A protein surface that mixes aromatic and aliphatic side chains with charged and hydroxyl-bearing ones poses a chemical problem: a binder must cover the nonpolar groups without leaving polar ones buried and unpaired. Ribonuclease VapC from the Terrabacteria group presented such a site to a 120-residue nanobody. All structures and binding outcomes reported here came from a model, and none was measured.

Target sequence: MTSAREVLVIDASAVVAALVDTSSRGSWAEHLLLHPLAAPHLLDVEVTSSLRRAVATGALPPAAAADALDRFDELSIDRFPFRPFSTRIWSLRSAVSSYDAWYVAVAEALGAPLATLDRRLAGSPGPRCEFLVP

Starting nanobody: EVQLVESGGGLVQPGGSLRLSCTTSTSLDNIAVAGWYRQAPGKQRELVASIIKGRMIAYADSMKGRFTISRDNARNTVFLEMNNLTTEDTAVYYCNALVEGGSGLYEDYWGQGTQVTVSS

Predicted starting complex, target first:
Amino acid sequence: MTSAREVLVIDASAVVAALVDTSSRGSWAEHLLLHPLAAPHLLDVEVTSSLRRAVATGALPPAAAADALDRFDELSIDRFPFRPFSTRIWSLRSAVSSYDAWYVAVAEALGAPLATLDRRLAGSPGPRCEFLVP
Amino acid sequence: EVQLVESGGGLVQPGGSLRLSCTTSTSLDNIAVAGWYRQAPGKQRELVASIIKGRMIAYADSMKGRFTISRDNARNTVFLEMNNLTTEDTAVYYCNALVEGGSGLYEDYWGQGTQVTVSS
């Protein structure tokens, strides 16, 4: 009999760390990938954009970024559209960016923690979800 | 420096069970993440089970409910119970822990590994 696994909402900072970061932050993030994962559709754009920037600045070779995108495509992540969360996202406008608020709203709706490397987001007033940070 | 010592590996027939232990030299309260990796010959090391903040447990999908990670805080020990083993589970199993160092930085620790061999 299989025990139910706790769902995590995961943001781009944690995904990118799991895929490309060889430090302890990457090790921490890798453990997240065993969980059932959820994210806004925004995740795909943010991961792609982060890898694009890493290549453009020389922080990551183009081949490594391509490999990371392939591995990202293999992750099973439930995606959530914006519209059901638009009211909650707007209500958070004075505490967090709308980009971050979408992740927060998904986490709140699922009753799931939001995993992120962003300690400032995790300490923000307004969100009602639990955070997982390194 | 934190030390992790694995035990409990060995030779087992298909369908059998083993319980791996990882004893840590630090309190489990100091461990932010603990898990078990395995590495089969010619393959990359893969994460098979994880426990985050002592309570959030997950397994690789390939385990199909056959593995259970748990901990005993009094003995500073993390366990992996493996049931219904198949030859595909043959690998060296490694305990991994991320321990908070000074200034909020995590340090990544690994055991030396314990061999699990599933053979008829």

Residues were numbered sequentially along each chain, without an antibody numbering scheme, and substitutions always refer to the binder. Initially, binder Val33, Leu47, Ser50, Ile52 and Asn96 surrounded target His31, on a helix that also carried Ser27, Trp28 and Glu30. CDR2 extended toward target Arg5 and Leu132, and CDR3 toward target Ser24 and Pro134. Each step was compared with the incumbent, the best design up to that point.

In the first step, p.Leu98Val appeared to improve predicted binding. This CDR3 position lay against target Ser27 and Trp28 with either side chain. New contacts formed elsewhere: binder Val33 met target Trp28, binder Asp108 packed against target Ser24, and binder Tyr106 hydrogen-bonded to the backbone of target Pro134. The shorter valine may have let its neighbors settle closer to the target. The variant became the incumbent.

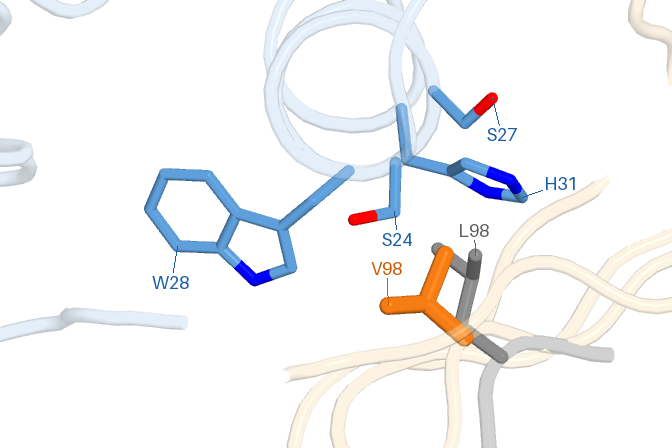
The p.Leu98Val substitution near target Ser27 and Trp28, with the old side chain in gray, the new one in orange and target residues in blue. In every panel, a dashed line is a polar contact in that particular model; some don't hold up in repeat predictions, and the text doesn't count them.

With p.Gly35Lys + p.Asp108Gly, predicted binding went down sharply, and the model found no reliable placement for the binder. Gly35 in CDR1 had only grazed target His31, while Asp108 in CDR3 had lain against target Ser24 and hydrogen-bonded to target Ser27. Crowding by the long, charged lysine or loss of the aspartate's bond could each have been responsible. The incumbent stood.

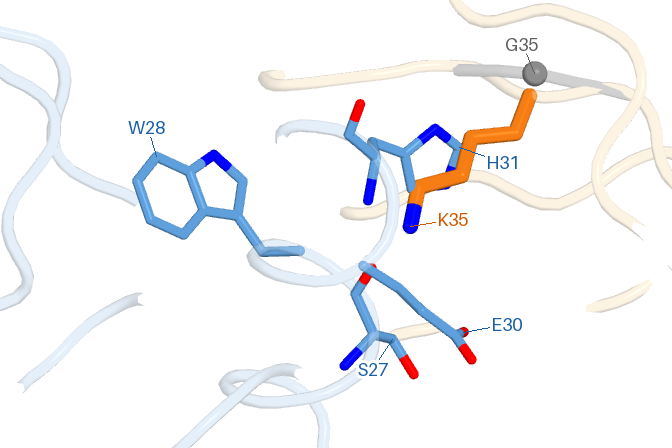
The p.Gly35Lys substitution, laid onto the incumbent's pose, near target Trp28, Glu30 and His31.

Once p.Gly35Tyr + p.Lys53Glu was introduced, the nanobody became a far weaker binder in the model, again without a dependable pose. The pair put a bulky ring beside target His31 and reversed a CDR2 charge that had been in slight contact with target Leu132 and Val133. Lack of room at binder position 35 would explain both this step and the previous one, although neither isolated it. The pair was discarded.

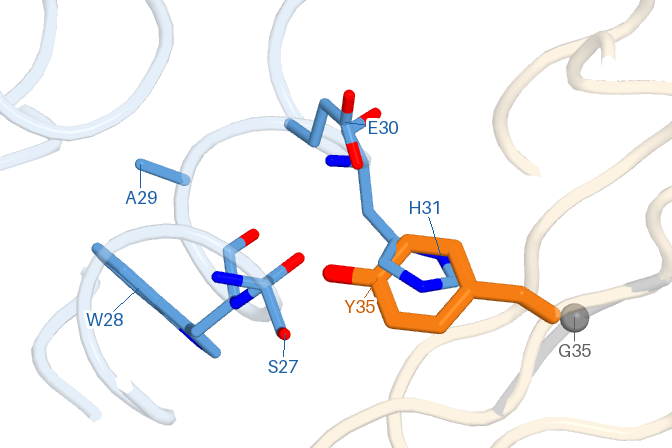
The p.Gly35Tyr substitution, laid onto the incumbent's pose, near target Trp28, Glu30 and His31.

The CDR2 pair p.Ser50Val + p.Ala58Tyr was expected to lower affinity greatly, and no credible complex emerged. Binder Ser50 had hydrogen-bonded to target His31, which valine cannot do through its side chain. Binder Ala58 had fitted against target Arg5, Leu34 and His35, where tyrosine may have been too large. Either change could have caused the loss, and neither was kept.

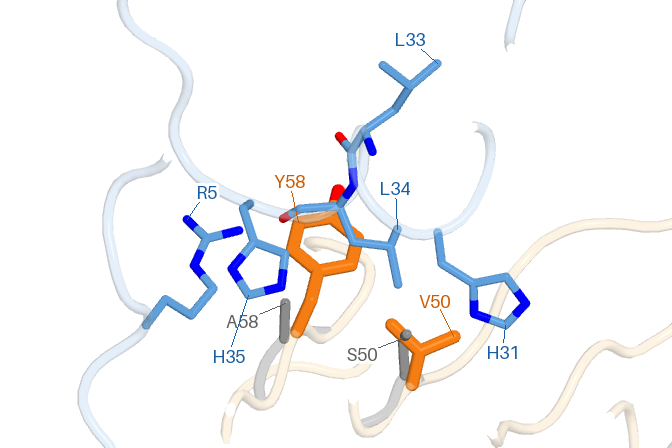
The p.Ser50Val + p.Ala58Tyr pair, laid onto the incumbent's pose, near target Arg5, His31, Leu34 and His35.

When p.Gly35Leu + p.Tyr106Phe was modeled, the complex was severely destabilized and its geometry became uncertain. Binder Tyr106 had packed on target Pro134 and hydrogen-bonded to that residue's backbone, and phenylalanine lacks its hydroxyl. However, charged, aromatic and aliphatic replacements of binder Gly35 had now all accompanied loss of the pose, suggesting that size was the common problem. The incumbent was retained.

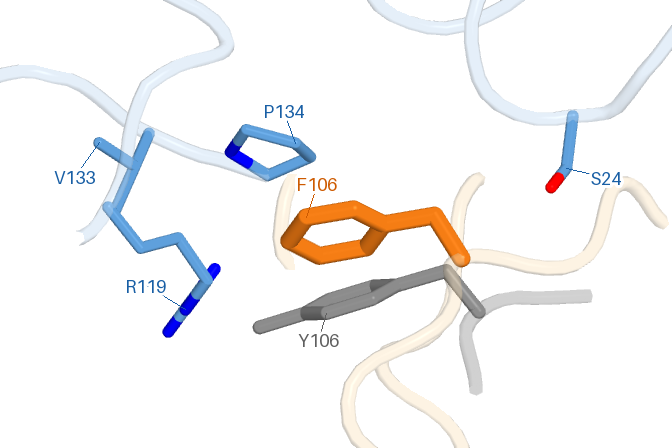
The p.Tyr106Phe substitution, laid onto the incumbent's pose, near target Ser24, Arg119 and Pro134.

The CDR1 pair p.Asp29Ser + p.Ala32Leu appeared to improve binding in the model. Position 29 had no stable contact before or after. Binder Ala32 had merely brushed target Trp28, whereas leucine reached target Pro134, a nonpolar ring suited to an aliphatic partner. Binder Ile52 gained contact with target His35, and binder Tyr106 exchanged its hydrogen bond to target Pro134 for packing on target Ser24 and Arg25. The added packing was a plausible cause, but the substitutions were not separated. Both were carried forward.

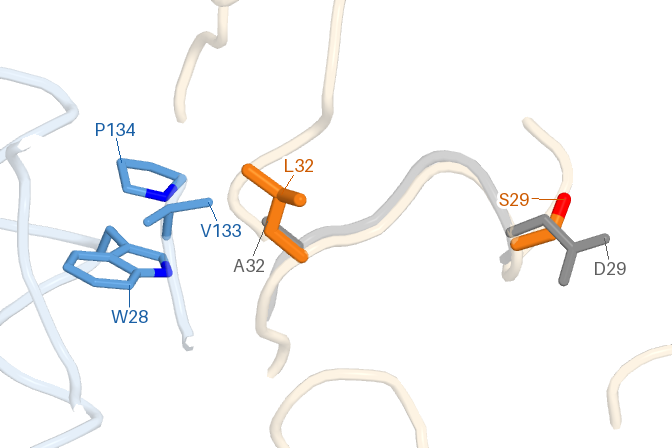
The p.Asp29Ser + p.Ala32Leu pair, shown with target Trp28, Val133 and Pro134.

With p.Ile31Val, predicted binding went up. Neither side chain at this CDR1 position touched the target consistently, so the contacts did not explain the gain. The valine joined the incumbent.

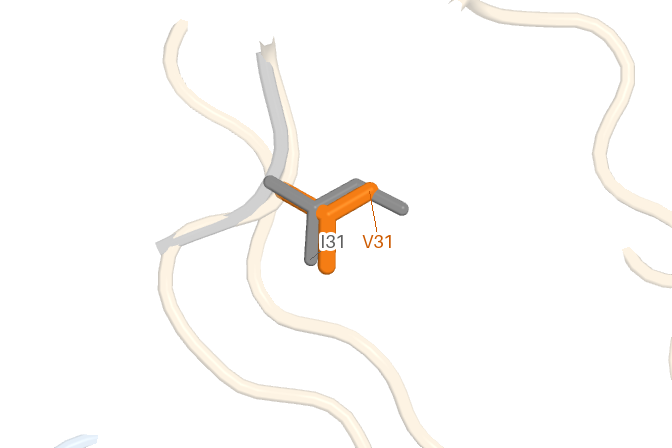
The p.Ile31Val substitution, with no target residue close enough to be drawn.

Once p.Glu107Asp was introduced, the nanobody was predicted to be neither an appreciably tighter nor a weaker binder. Both acidic side chains only skimmed target Ser24, so shortening this CDR3 residue presumably had little to disturb. Glu107 was retained.

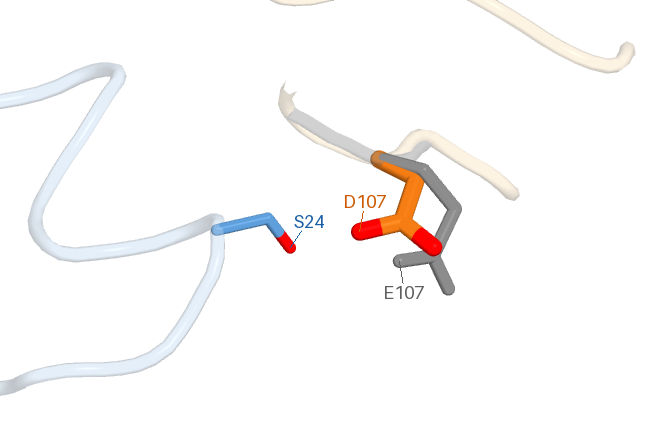
The p.Glu107Asp substitution beside target Ser24.

The CDR3 pair p.Gly104Tyr + p.Tyr106Arg was expected to lower affinity. The backbone of binder Gly104 had hydrogen-bonded to target Arg119, whereas tyrosine only packed against it. Binder Arg106 kept the backbone bond to target Ser24 and both packed on and hydrogen-bonded to target Pro134, but it lost the packing on target Ser24 and Arg25. It also brought a positive charge close to target Arg119. Repulsion and the lost contacts could both have contributed, and the pair was dropped.

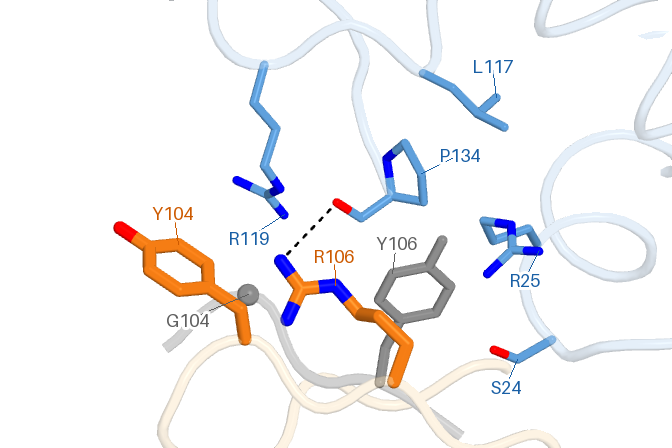
The p.Gly104Tyr + p.Tyr106Arg pair near target Ser24, Arg25, Arg119 and Pro134.

When p.Ile52Thr was modeled, the complex was greatly destabilized, with no trustworthy pose. This CDR2 isoleucine had rested against target Leu32, His35 and Leu132. Threonine is also β-branched but is smaller and polar, so the result suggested that this largely hydrophobic patch needed a full nonpolar side chain. Ile52 stayed.

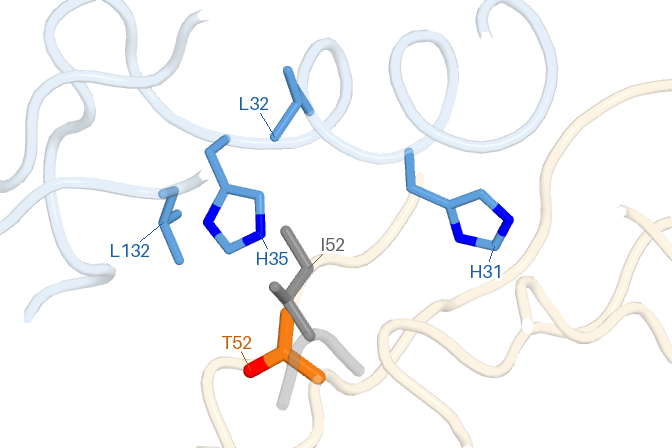
The p.Ile52Thr substitution, laid onto the incumbent's pose, near target Leu32, His35 and Leu132.

The pair p.Ile57Leu + p.Tyr106Arg appeared to impair predicted binding severely. The binder shifted on the target, and neither new residue held a stable contact. Ile57 in CDR2 had lightly touched target Arg5 and His35, while Tyr106 had engaged target Ser24, Arg25 and Pro134. Arginine at 106 had now featured in two unfavorable steps, but it had stayed in place in the earlier one, so the shift could not be assigned to it alone. The incumbent was unchanged.

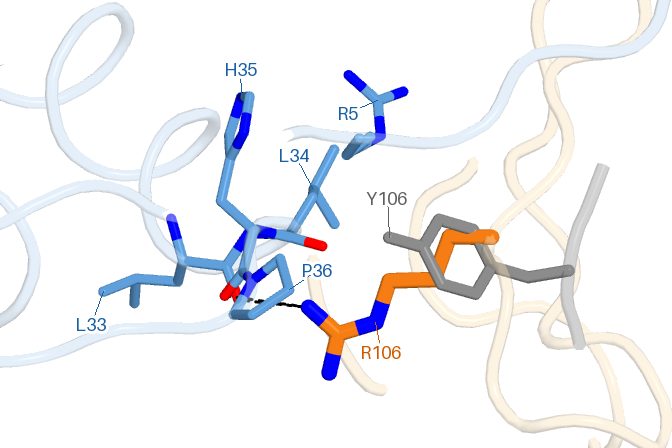
The p.Tyr106Arg substitution, with the incumbent laid onto the new pose, near target Arg5, Leu34 and His35.

With p.Met56Ser + p.Asn96Ser, computed binding went down. Met56 in CDR2 had spanned target Glu6, Leu8 and Leu132, and serine replaced this packing with a hydrogen bond to target His35. In CDR3, shortening Asn96 removed its hydrogen bond to target His31. Binder Arg55 gained contact with target Pro113, and the backbone of binder Tyr59 bonded to target Arg5, but these gains apparently did not compensate. The pair was set aside.

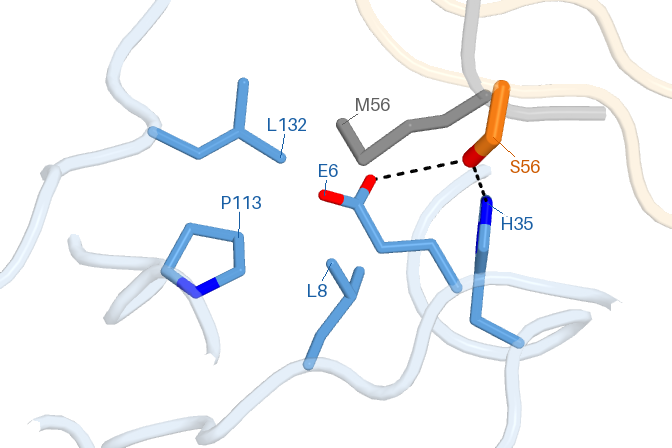
The p.Met56Ser substitution near target Glu6, Leu8, His35 and Leu132.

Once p.Met56Asn was introduced alone, the nanobody became a weaker binder in the model. Asparagine still reached target Glu6 but lost target Leu8 and Leu132, although binder Arg55 now lay against target Pro113 and Leu132. Together with the serine variant, this suggested that the two leucines were better covered by a long, nonpolar side chain. Met56 was kept.

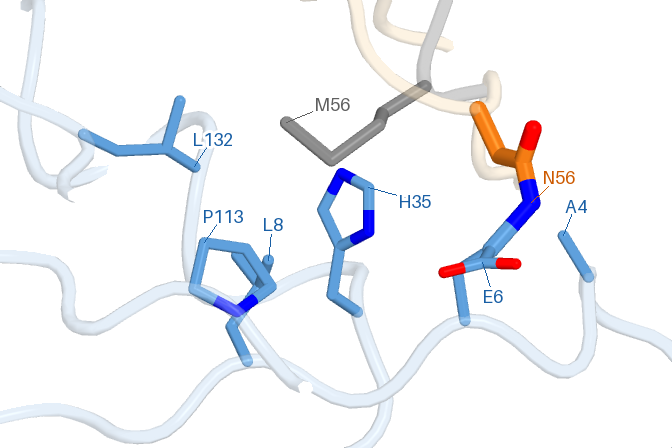
The p.Met56Asn substitution near target Glu6, Leu8 and Leu132.

The pair p.Ala34Tyr + p.Ala58Ser was expected to lower affinity substantially, and the binder could not be placed with confidence. Ala34 in CDR1 had been in marginal contact with target His31, and a large ring there may have distorted the loop. Serine at binder position 58 added a polar group where a methyl had met target Leu34 and His35. The effects could not be separated, and both alanines remained.

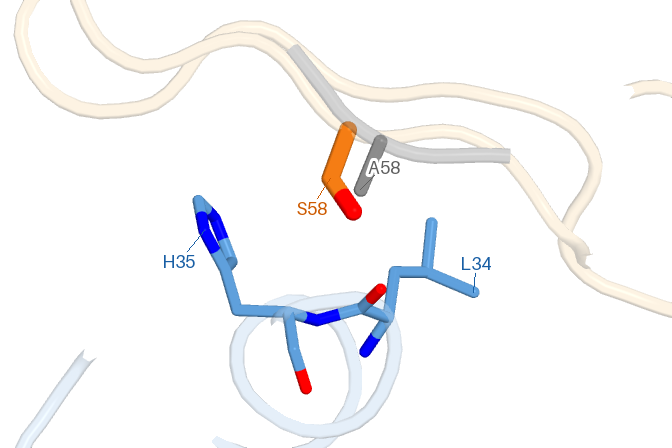
The p.Ala58Ser substitution beside target Leu34 and His35.

When p.Val33Ala + p.Gly101Leu was modeled, the complex was stabilized. Alanine in CDR1 preserved the valine's packing on target Trp28 and His31, while position 101 in CDR3 made no lasting contact in either form. Binder Leu32 and Ile52 both gained contact with target Trp28, with Ile52 leaving target His35, and binder Lys53 hydrogen-bonded to the backbone of target Val133. The smaller residue may have allowed closer packing around the indole, although an indirect effect of Leu101 could not be excluded. This variant became the incumbent.

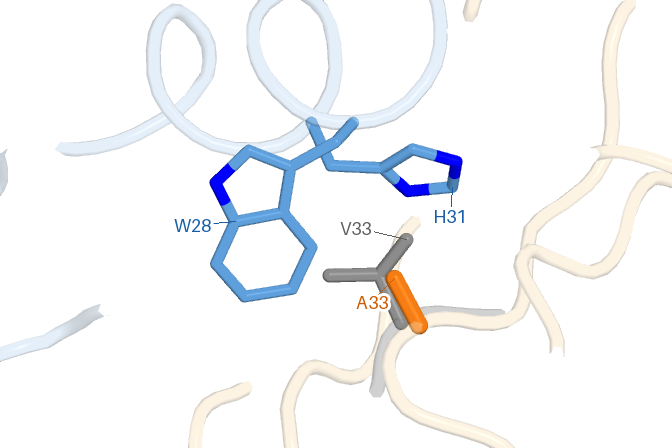
The p.Val33Ala substitution beside target Trp28 and His31.

On its own, p.Tyr106Phe appeared to have essentially no effect on predicted binding. Phenylalanine kept the backbone hydrogen bond to target Ser24 and the packing on target Ser24, Arg25 and Pro134, so the hydroxyl seemed dispensable. This pointed to p.Gly35Leu as the likelier cause of the earlier paired loss, though the background had since changed. Tyr106 was retained.

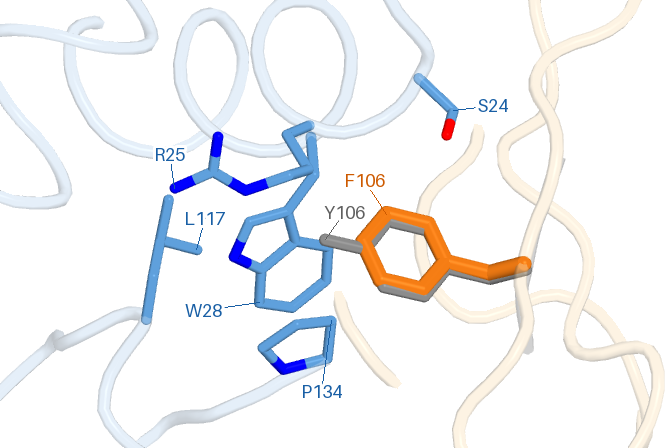
The p.Tyr106Phe substitution near target Ser24, Arg25 and Pro134.

With p.Ser50Ala, predicted binding went down steeply, and no reliable pose remained. The substitution removed only the hydroxyl of a residue that had packed on and hydrogen-bonded to target His31. Because alanine could hardly have caused crowding, the missing bond was the likeliest explanation, and one that also fitted the earlier valine variant. Ser50 was kept.

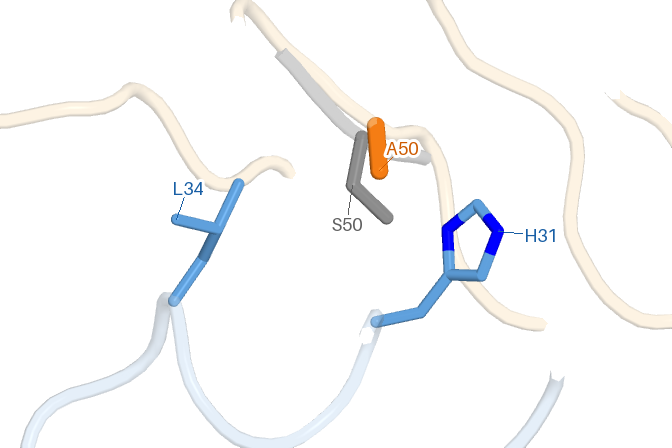
The p.Ser50Ala substitution, laid onto the incumbent's pose, near target His31 and Leu34.

The best design overall carried p.Asp29Ser + p.Ile31Val + p.Ala32Leu + p.Val33Ala + p.Leu98Val + p.Gly101Leu. It was predicted to bind far better than the starting nanobody, and its interface was modeled with confidence.

Final nanobody: EVQLVESGGGLVQPGGSLRLSCTTSTSLSNVLAAGWYRQAPGKQRELVASIIKGRMIAYADSMKGRFTISRDNARNTVFLEMNNLTTEDTAVYYCNAVVELGSGLYEDYWGQGTQVTVSS

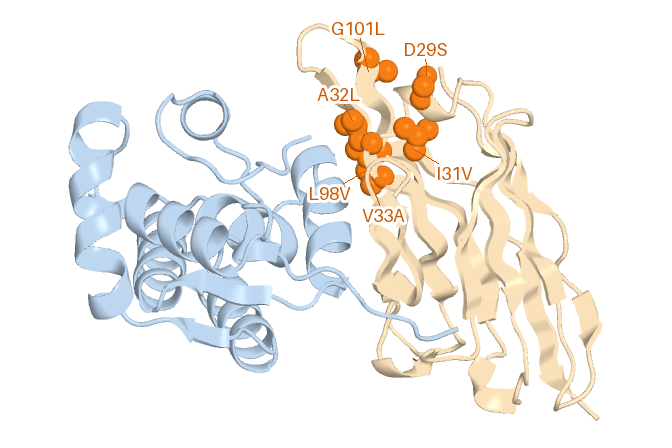
The final complex, with the target in pale blue, the binder in pale orange and side chains that differ from the start as orange spheres.

Overall, the predictions favored a binder that met target His31 with a hydroxyl at position 50, accompanied by Asn96, and covered the nearby hydrophobic surface with Ile52 and Met56. Around target Trp28, they favored compact Val98 and, on paired evidence, Ala33 and a Leu32 that also reached target Pro134. Either tyrosine or phenylalanine suited binder position 106. Binder Tyr37, Leu47 and Asp61 engaged target Glu30, Leu34 and Arg5, respectively, but were never varied. The clearest changes to avoid were removing the Ser50 hydroxyl and placing short polar residues at binder positions 52 or 56. Less certainly, because they were tried only in pairs, the predictions also disfavored bulk at binder positions 34 and 35, replacement of Ala58, Gly104 or Asp108, and a positive charge near target Arg119.